# Antibody Fv mutations against molybdopterin synthase

The target was the bacterial molybdopterin synthase catalytic subunit.

Target sequence: MGEKDSFRSGTKEKGGKMDLSKMIQTVKQHPRYPKMGMIASHLGVVRETSLKGGTVTGIEIEFDEDAIKRIISNTKQKPGIVEVMIETSSGRLNVGDDIMAVVVGGDTREHVFPALIEAVDMIKREGASKSEIRN

Starting Fv, numbered sequentially along each chain: VH: QVQLQESGAGLVKPSETLSLTCGVAGGSISNYYWSWIRQPPGKGLEWIGEIDFYGDTNYNPSLKSRVTISVDTSKSQFSLKLSSVTAADTAVYYCARLGSGIEAGGALLYWGQGTLVTVSS VL: DIQMTQSPSILSASVGDRVTITCRASQSIDKFLAWYQQKPGKAPTLVIYDASNLHSGVPSRFSGTESGTEFTLTISSLQPDDFATYYCQQAEDYPFTFGQGTKLEIK

A model of the two together, with the target as the first chain:
Amino acid sequence: MGEKDSFRSGTKEKGGKMDLSKMIQTVKQHPRYPKMGMIASHLGVVRETSLKGGTVTGIEIEFDEDAIKRIISNTKQKPGIVEVMIETSSGRLNVGDDIMAVVVGGDTREHVFPALIEAVDMIKREGASKSEIRN
Amino acid sequence: QVQLQESGAGLVKPSETLSLTCGVAGGSISNYYWSWIRQPPGKGLEWIGEIDFYGDTNYNPSLKSRVTISVDTSKSQFSLKLSSVTAADTAVYYCARLGSGIEAGGALLYWGQGTLVTVSS
Amino acid sequence: DIQMTQSPSILSASVGDRVTITCRASQSIDKFLAWYQQKPGKAPTLVIYDASNLHSGVPSRFSGTESGTEFTLTISSLQPDDFATYYCQQAEDYPFTFGQGTKLEIK
Repeated sequence: MGEKDSFRSGTKEKGGKMDLSKMIQTVKQHPRYPKMGMIASHLGVVRETSLKGGTVTGIEIEFDEDAIKRIISNTKQKPGIVEVMIETSSGRLNVGDDIMAVVVGGDTREHVFPALIEAVDMIKREGASKSEIRN
Repeated sequence: QVQLQESGAGLVKPSETLSLTCGVAGGSISNYYWSWIRQPPGKGLEWIGEIDFYGDTNYNPSLKSRVTISVDTSKSQFSLKLSSVTAADTAVYYCARLGSGIEAGGALLYWGQGTLVTVSS
Repeated sequence: DIQMTQSPSILSASVGDRVTITCRASQSIDKFLAWYQQKPGKAPTLVIYDASNLHSGVPSRFSGTESGTEFTLTISSLQPDDFATYYCQQAEDYPFTFGQGTKLEIK
């Protein structure tokens, strides 16, 4: 009953377009916002992939909600990190669609940028399975 | 206006689990932090713990082996469970919402009216 | 754990008096300190956050200051509505501990 997937796993609107400005506004409402010296974000989008003999037009991607929750929790435990927000788009995505958004708020850039990079890397390594869509 | 109301059994037997629910009206339960605080009769305030909008919790170390805080967004409620209670757990229990951003951030901004829970053999 | 030592435990004063209540943290808490007012049988209410910021609707006779790890709540001219118990709470690091309280009584 208390493990609602709607809380943070990011129900995403179709079309793969995320509202990064709203995510940043949400992070600014954190009760410990005065401890934040910066907020950094990453927006992953589907790139065109060039393949000889074919055209890749999109991806099929599925995010593991439990893995995303663990990555959020682990990243928030890092020095100087105040808040982490992650939204993802599962399903069939076209070139140019938003895949995921990660927002990290913390005290200094020396803490925030490495935490953001590591969170994105962990999502790609442990939090998603992806395949290309071809003509 | 956000309004908070504690509910649950006012009498709990020793060794059992104290269970309370805080109903949230007049505002969203999402996007805020929520806390439980208690006050033994005639004594001071004790912070029990808090839960963020991701469901992550932080508990008072003195209680953390016995405490669980959870949120149910579909019911606009969050709850407290405290296991293996003794007479020392008799207190008025308050739920609260933390401030957000520059509006009283870090402070307990809205409080419920409080509910007395008595642990009695 | 950060300990909050509040003094005095009981303060007797008259309407019109200037009073101060002090809270000392066992280590640095920056400005992350709140003051609450509690009347008998009621929930606490927020007076000051971040050491010196007056919460909306709180009368301007209340003020907060800090010096190092000492924090002071001042009421410049007591009114009848101000007789209550006051608590400080640090919001720097878990667990977010309270001072033991100061009961402000009519002399």

All structures and binding effects described here were computed, and confirming them would take experiments.

## 1. Heavy-chain Tyr54

Valine in place of heavy-chain Tyr54, in CDR-H2, left predicted affinity about the same. The tyrosine had rested against target Arg8, Ile72 and Met85 and hydrogen-bonded to the Val84 backbone. In a shifted pose, the smaller valine met target Thr11 and Glu13 instead, and heavy-chain Asp52 lost its salt bridge to target Lys76. The new contacts may have offset the losses. The starting design remained the running best.

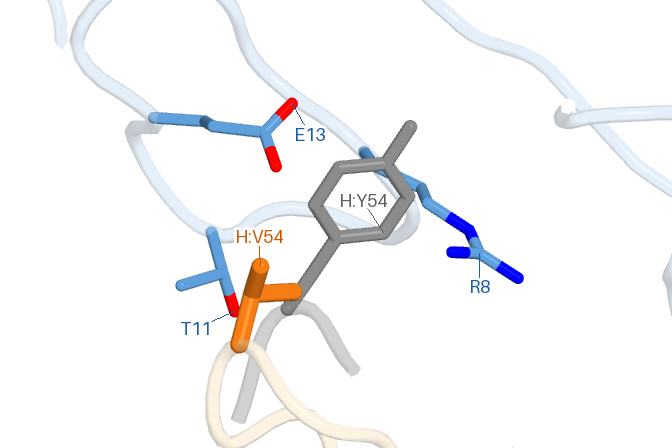
Valine (orange) in place of heavy-chain Tyr54 (gray), with target Arg8, Thr11 and Glu13 (blue) and the old binder overlaid on the new pose. Only one of the repeated predictions is pictured each time, with dashes for its possible hydrogen bonds; the discussion ignores those that don't recur across predictions.

## 2. Heavy-chain Gly55

Alanine in place of heavy-chain Gly55 was computed to be roughly neutral and was not kept. This CDR-H2 glycine had only grazed target Phe7, and alanine found no lasting partner. Nearby, heavy-chain Phe53 gained contacts with target Arg8 and Thr26, while heavy-chain Tyr54 moved its hydrogen bond from the backbone of target Val84 to that of Ile86.

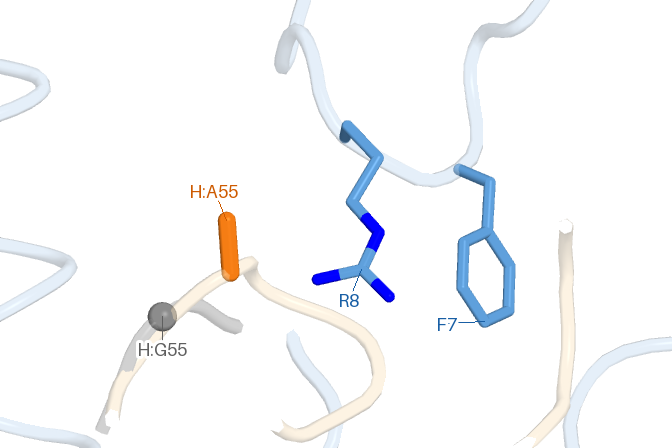
Alanine in place of heavy-chain Gly55, with target Phe7 and Arg8.

## 3. Heavy-chain Gly101

With glutamine in place of heavy-chain Gly101, in CDR-H3, predicted affinity decreased. Glycine had formed backbone-to-backbone hydrogen bonds with target Gln29 and His30. The mutant could not be placed reliably on the target, so its contacts offered no explanation, and it was dropped.

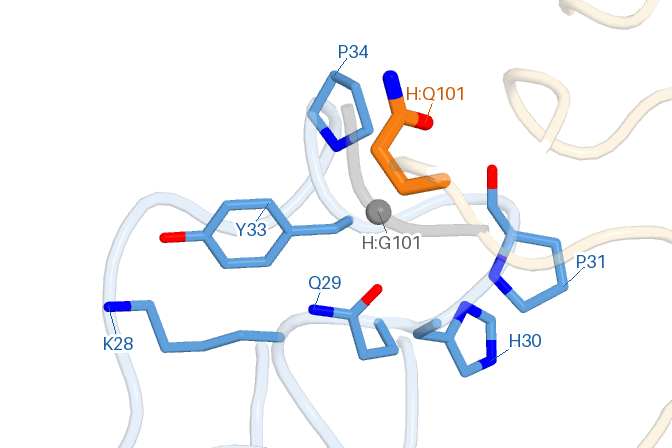
Glutamine in place of heavy-chain Gly101, with target Gln29, His30, Pro31 and Tyr33.

## 4. Heavy-chain Gly101

Tyrosine in place of heavy-chain Gly101 increased predicted affinity and gave a new running best. It kept the backbone hydrogen bond to target His30 and added packing against target Pro31, Tyr33 and Pro34. Aromatic rings fit well against prolines and other aromatics, which probably helped.

Elsewhere, heavy-chain Tyr33 and Asp56 gained hydrogen bonds to target Lys76 and Ser73, respectively, while heavy-chain Ile102 left target Tyr33 and heavy-chain Gly106 lost its backbone bond to target Pro31.

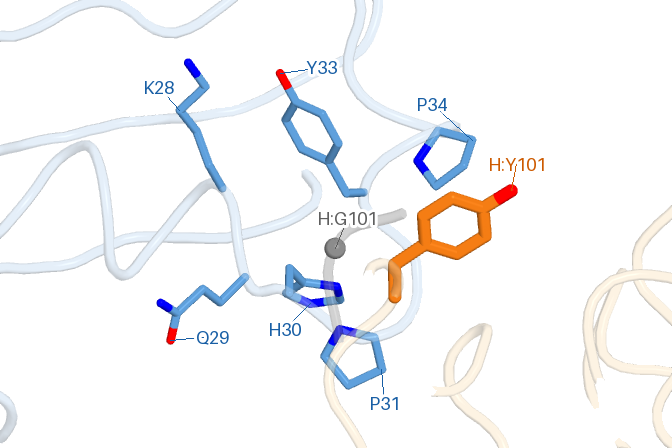
Tyrosine in place of heavy-chain Gly101, with target His30, Pro31, Tyr33 and Pro34.

## 5. Light-chain Glu92

Aspartate in place of light-chain Glu92, in CDR-L3, was computed to be favorable and was carried forward. Both acids formed a salt bridge with target Lys35, but aspartate also hydrogen-bonded to it through its own backbone, recovering a contact of the starting design. The shorter side chain may have made it easier for the lysine to reach both partners.

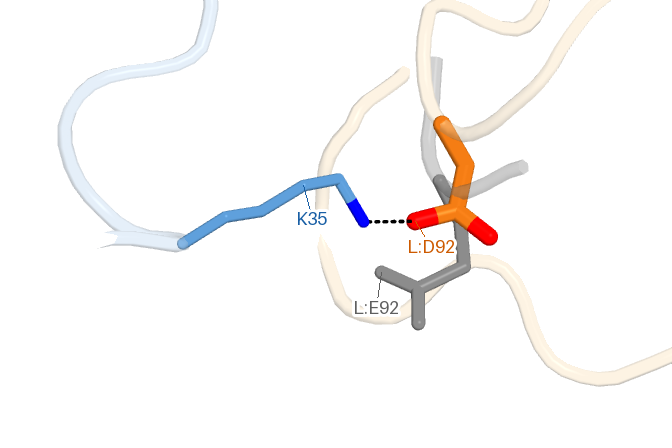
Aspartate in place of light-chain Glu92, with target Lys35.

## 6. Heavy-chain Trp34, Asp56 and Ile102

This step put methionine in place of Trp34, serine in place of Asp56 and glutamine in place of Ile102, all in the heavy chain. Predicted affinity increased, and all three joined the running best.

In CDR-H3, glutamine's amide hydrogen-bonded to the backbone of target Lys28, where isoleucine had lacked a stable contact. In CDR-H2, serine stayed against target Ser73 without aspartate's hydrogen bond. Position 34, in CDR-H1, had no persistent target contact before or after. The pose shifted, giving heavy-chain Tyr101 a backbone bond to target Gln29 but bringing heavy-chain Asp52 near the like-charged target Glu83. The gain could not be assigned to any one mutation.

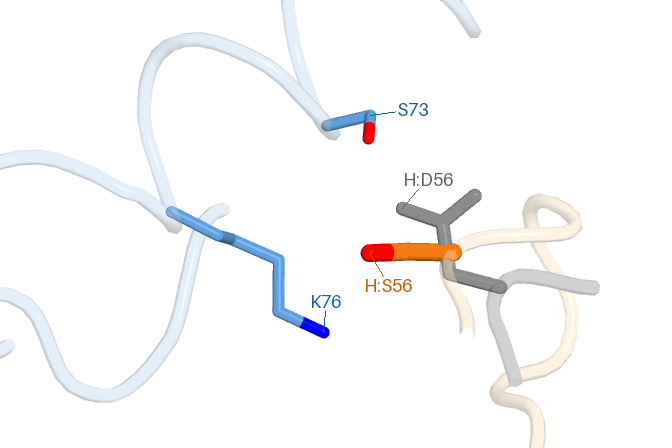
Serine in place of heavy-chain Asp56, with target Ser73 and Lys76.

## 7. Heavy-chain Tyr33 and Gly106, light-chain Asp92

Histidine in place of heavy-chain Tyr33, valine in place of heavy-chain Gly106 and tyrosine in place of light-chain Asp92 were together computed to be strongly unfavorable, and were discarded. No dependable pose emerged, leaving only the old contacts as clues. The CDR-H1 tyrosine had hydrogen-bonded to target His30, Lys76 and Glu83, the CDR-H3 glycine had brushed Pro31, and the aspartate had paired with Lys35. Disturbing that network and removing the charge could both have contributed.

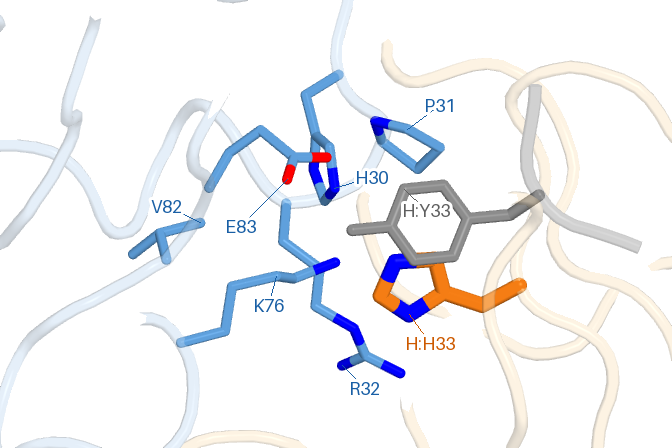
Histidine in place of heavy-chain Tyr33, with target His30, Pro31, Lys76 and Glu83.

## 8. Heavy-chain Tyr101

Proline in place of heavy-chain Tyr101 decreased predicted affinity sharply, so tyrosine stayed. Proline lay against target Gln29, His30, Pro31 and Tyr33, but lost the Pro34 contact and the backbone bond to Gln29. Neighboring heavy-chain Ser100 and Gln102 lost their holds on target Gln29 and Lys28. Proline lacks a backbone NH and restricts loop geometry, either of which might have unsettled this stretch.

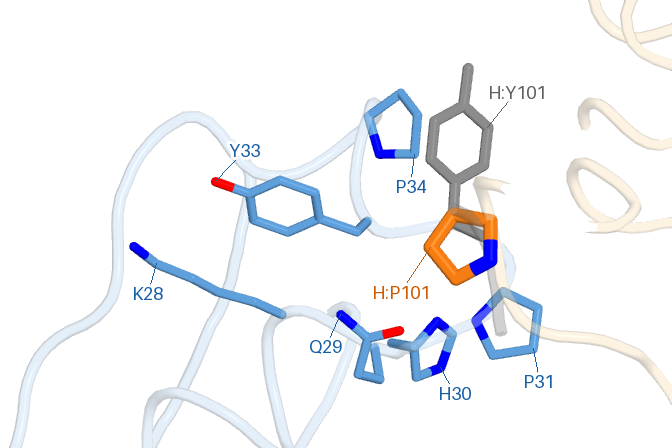
Proline in place of heavy-chain Tyr101, with target Lys28, Gln29, Pro31 and Pro34.

## 9. Heavy-chain Phe53 and Tyr101, light-chain Phe96

The next step combined histidine in place of heavy-chain Phe53, glycine in place of heavy-chain Tyr101 and tryptophan in place of light-chain Phe96. It was computed to be highly unfavorable and was set aside. Glycine made a backbone bond to target His30 but gave up the ring's packing against Pro31, Tyr33 and Pro34, a likely cost given step 4. Histidine only skimmed target Glu83 from a previously unengaged CDR-H2 position, and tryptophan in CDR-L3 leaned on target Arg32 as phenylalanine had.

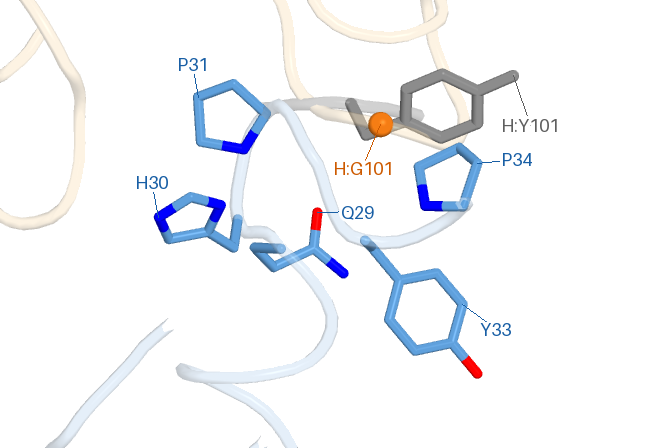
Glycine in place of heavy-chain Tyr101, with target His30, Pro31, Tyr33 and Pro34.

## 10. Light-chain Tyr94

With proline in place of light-chain Tyr94, predicted affinity was essentially unchanged, and the running best stood. The CDR-L3 tyrosine's hydrogen bond to target Arg32 disappeared without replacement. That bond apparently mattered little, perhaps because heavy-chain Glu50 and light-chain Phe96 also held the arginine.

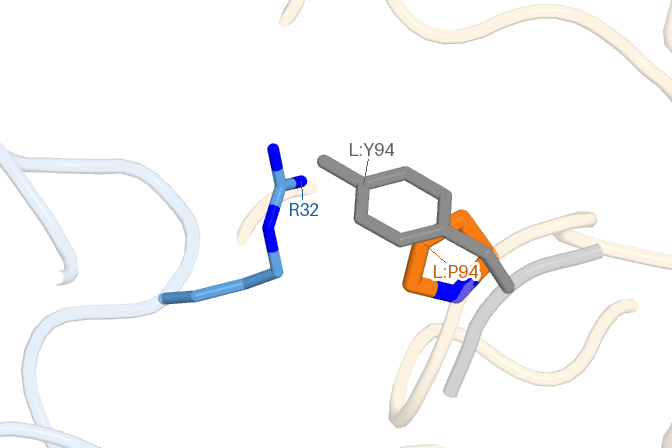
Proline in place of light-chain Tyr94, with target Arg32.

## 11. Heavy-chain Tyr101 and Gln102, light-chain Asp92

Glycine in place of heavy-chain Tyr101, proline in place of heavy-chain Gln102 and glutamate in place of light-chain Asp92 brought a large decrease in predicted affinity. None was kept. In a shifted pose, glycine bonded to the backbones of target Gln29 and His30, and proline traded glutamine's Lys28 bond for contact with target Tyr33. Glutamate preserved both interactions with target Lys35. The missing aromatic ring probably contributed, although this step also undid the favorable mutation of step 5.

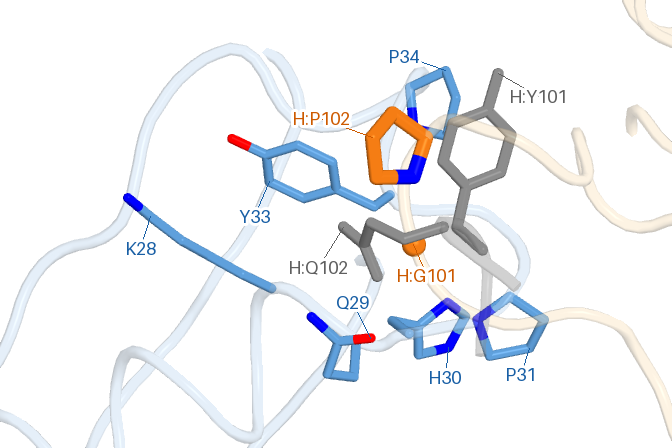
Glycine and proline in place of heavy-chain Tyr101 and Gln102, with target Lys28, Gln29, His30 and Tyr33.

## 12. Heavy-chain Tyr54 and Ser56, light-chain Asp92

Phenylalanine in place of heavy-chain Tyr54, aspartate in place of heavy-chain Ser56 and glutamate in place of light-chain Asp92 were computed to be markedly unfavorable as a set, leaving the running best intact. Phenylalanine retained target Ile72 and Met85 and added Ser9 and Val84, but lost the bond to the Ile86 backbone, presumably for want of a hydroxyl. Aspartate gained a hydrogen bond to target Ser73, and glutamate kept the Lys35 contacts. These modest differences did not readily explain so large a loss.

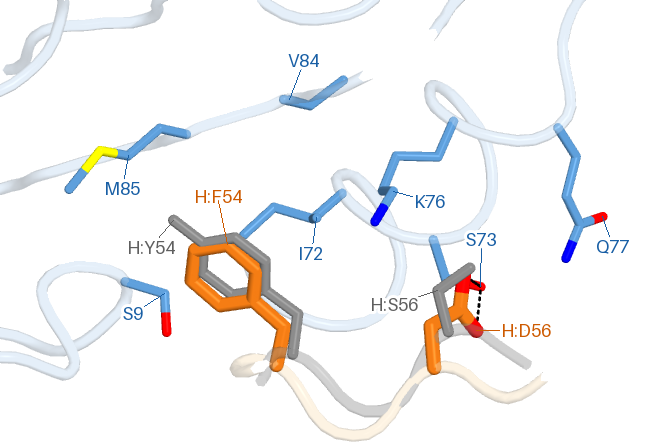
Phenylalanine and aspartate in place of heavy-chain Tyr54 and Ser56, with target Ser9, Ile72, Ser73, Val84 and Met85.

## 13. Heavy-chain Tyr33

With aspartate in place of heavy-chain Tyr33, predicted affinity decreased steeply, and the mutation was dropped. Aspartate formed a salt bridge with target Arg32 but surrendered tyrosine's hydrogen bonds to His30, Lys76 and Glu83 and its packing against His30 and Pro31. Heavy-chain Tyr54 also lost contact with target Met85. A new charge pair seemed a poor substitute for a ring that linked several parts of the target.

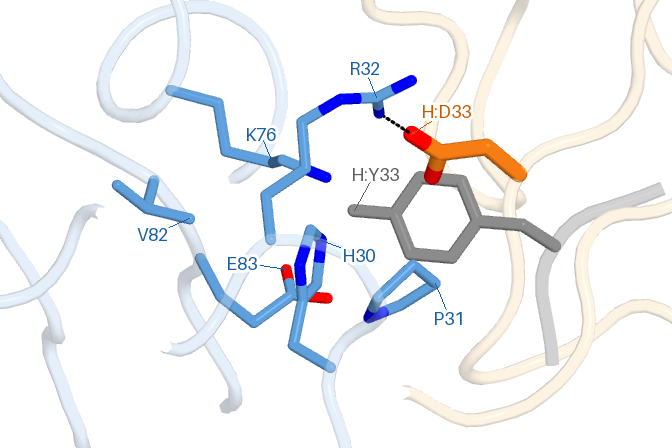
Aspartate in place of heavy-chain Tyr33, with target His30, Arg32, Lys76 and Glu83.

## 14. Heavy-chain Tyr33

Methionine in place of heavy-chain Tyr33 was computed to be unfavorable and was not adopted. It kept contact with target Pro31 but made none of tyrosine's hydrogen bonds, and heavy-chain Tyr54 let go of target Met85 and Ile86. The penalty was smaller than aspartate's, suggesting that hydrophobic bulk supplied part of what this position needed.

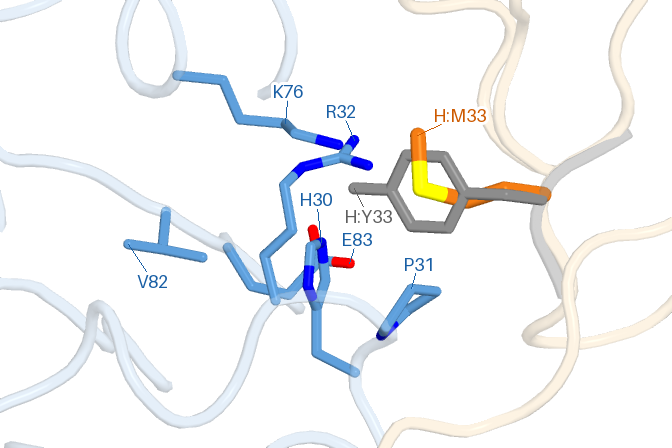
Methionine in place of heavy-chain Tyr33, with target His30, Pro31, Lys76 and Glu83.

## Final design

The overall best came from step 6, with predicted affinity far above that of the start. It carried heavy-chain Met34, Ser56, Tyr101 and Gln102, and light-chain Asp92.

Final sequence: VH: QVQLQESGAGLVKPSETLSLTCGVAGGSISNYYMSWIRQPPGKGLEWIGEIDFYGSTNYNPSLKSRVTISVDTSKSQFSLKLSSVTAADTAVYYCARLGSYQEAGGALLYWGQGTLVTVSS VL: DIQMTQSPSILSASVGDRVTITCRASQSIDKFLAWYQQKPGKAPTLVIYDASNLHSGVPSRFSGTESGTEFTLTISSLQPDDFATYYCQQADDYPFTFGQGTKLEIK

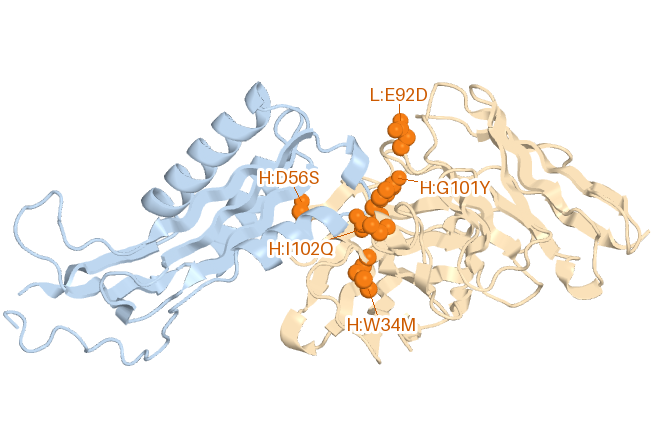
The final complex, with the target pale blue, the binder pale orange and the mutated side chains as orange spheres.

## What the predictions favored

The modelled interface centered on target Lys28 through Lys35. The predictions favored tyrosine at heavy-chain 101, covering target Pro31, Tyr33 and Pro34, and at heavy-chain 33, combining ring packing with hydrogen bonds to target His30, Lys76 and Glu83. At light-chain 92, the shorter acid, aspartate, was preferred opposite target Lys35. Heavy-chain Met34, Ser56 and Gln102 were supported only as a group. Salt bridges from heavy-chain Glu50 and Asp52 to target Arg32 and Lys76 were present, though neither acid was mutated.

The single mutations tried at heavy-chain 54 and 55 and light-chain 94 made little computed difference. The predictions argued against glycine, glutamine or proline at heavy-chain 101, and against aspartate or methionine at heavy-chain 33, even when the exchange offered a new salt bridge.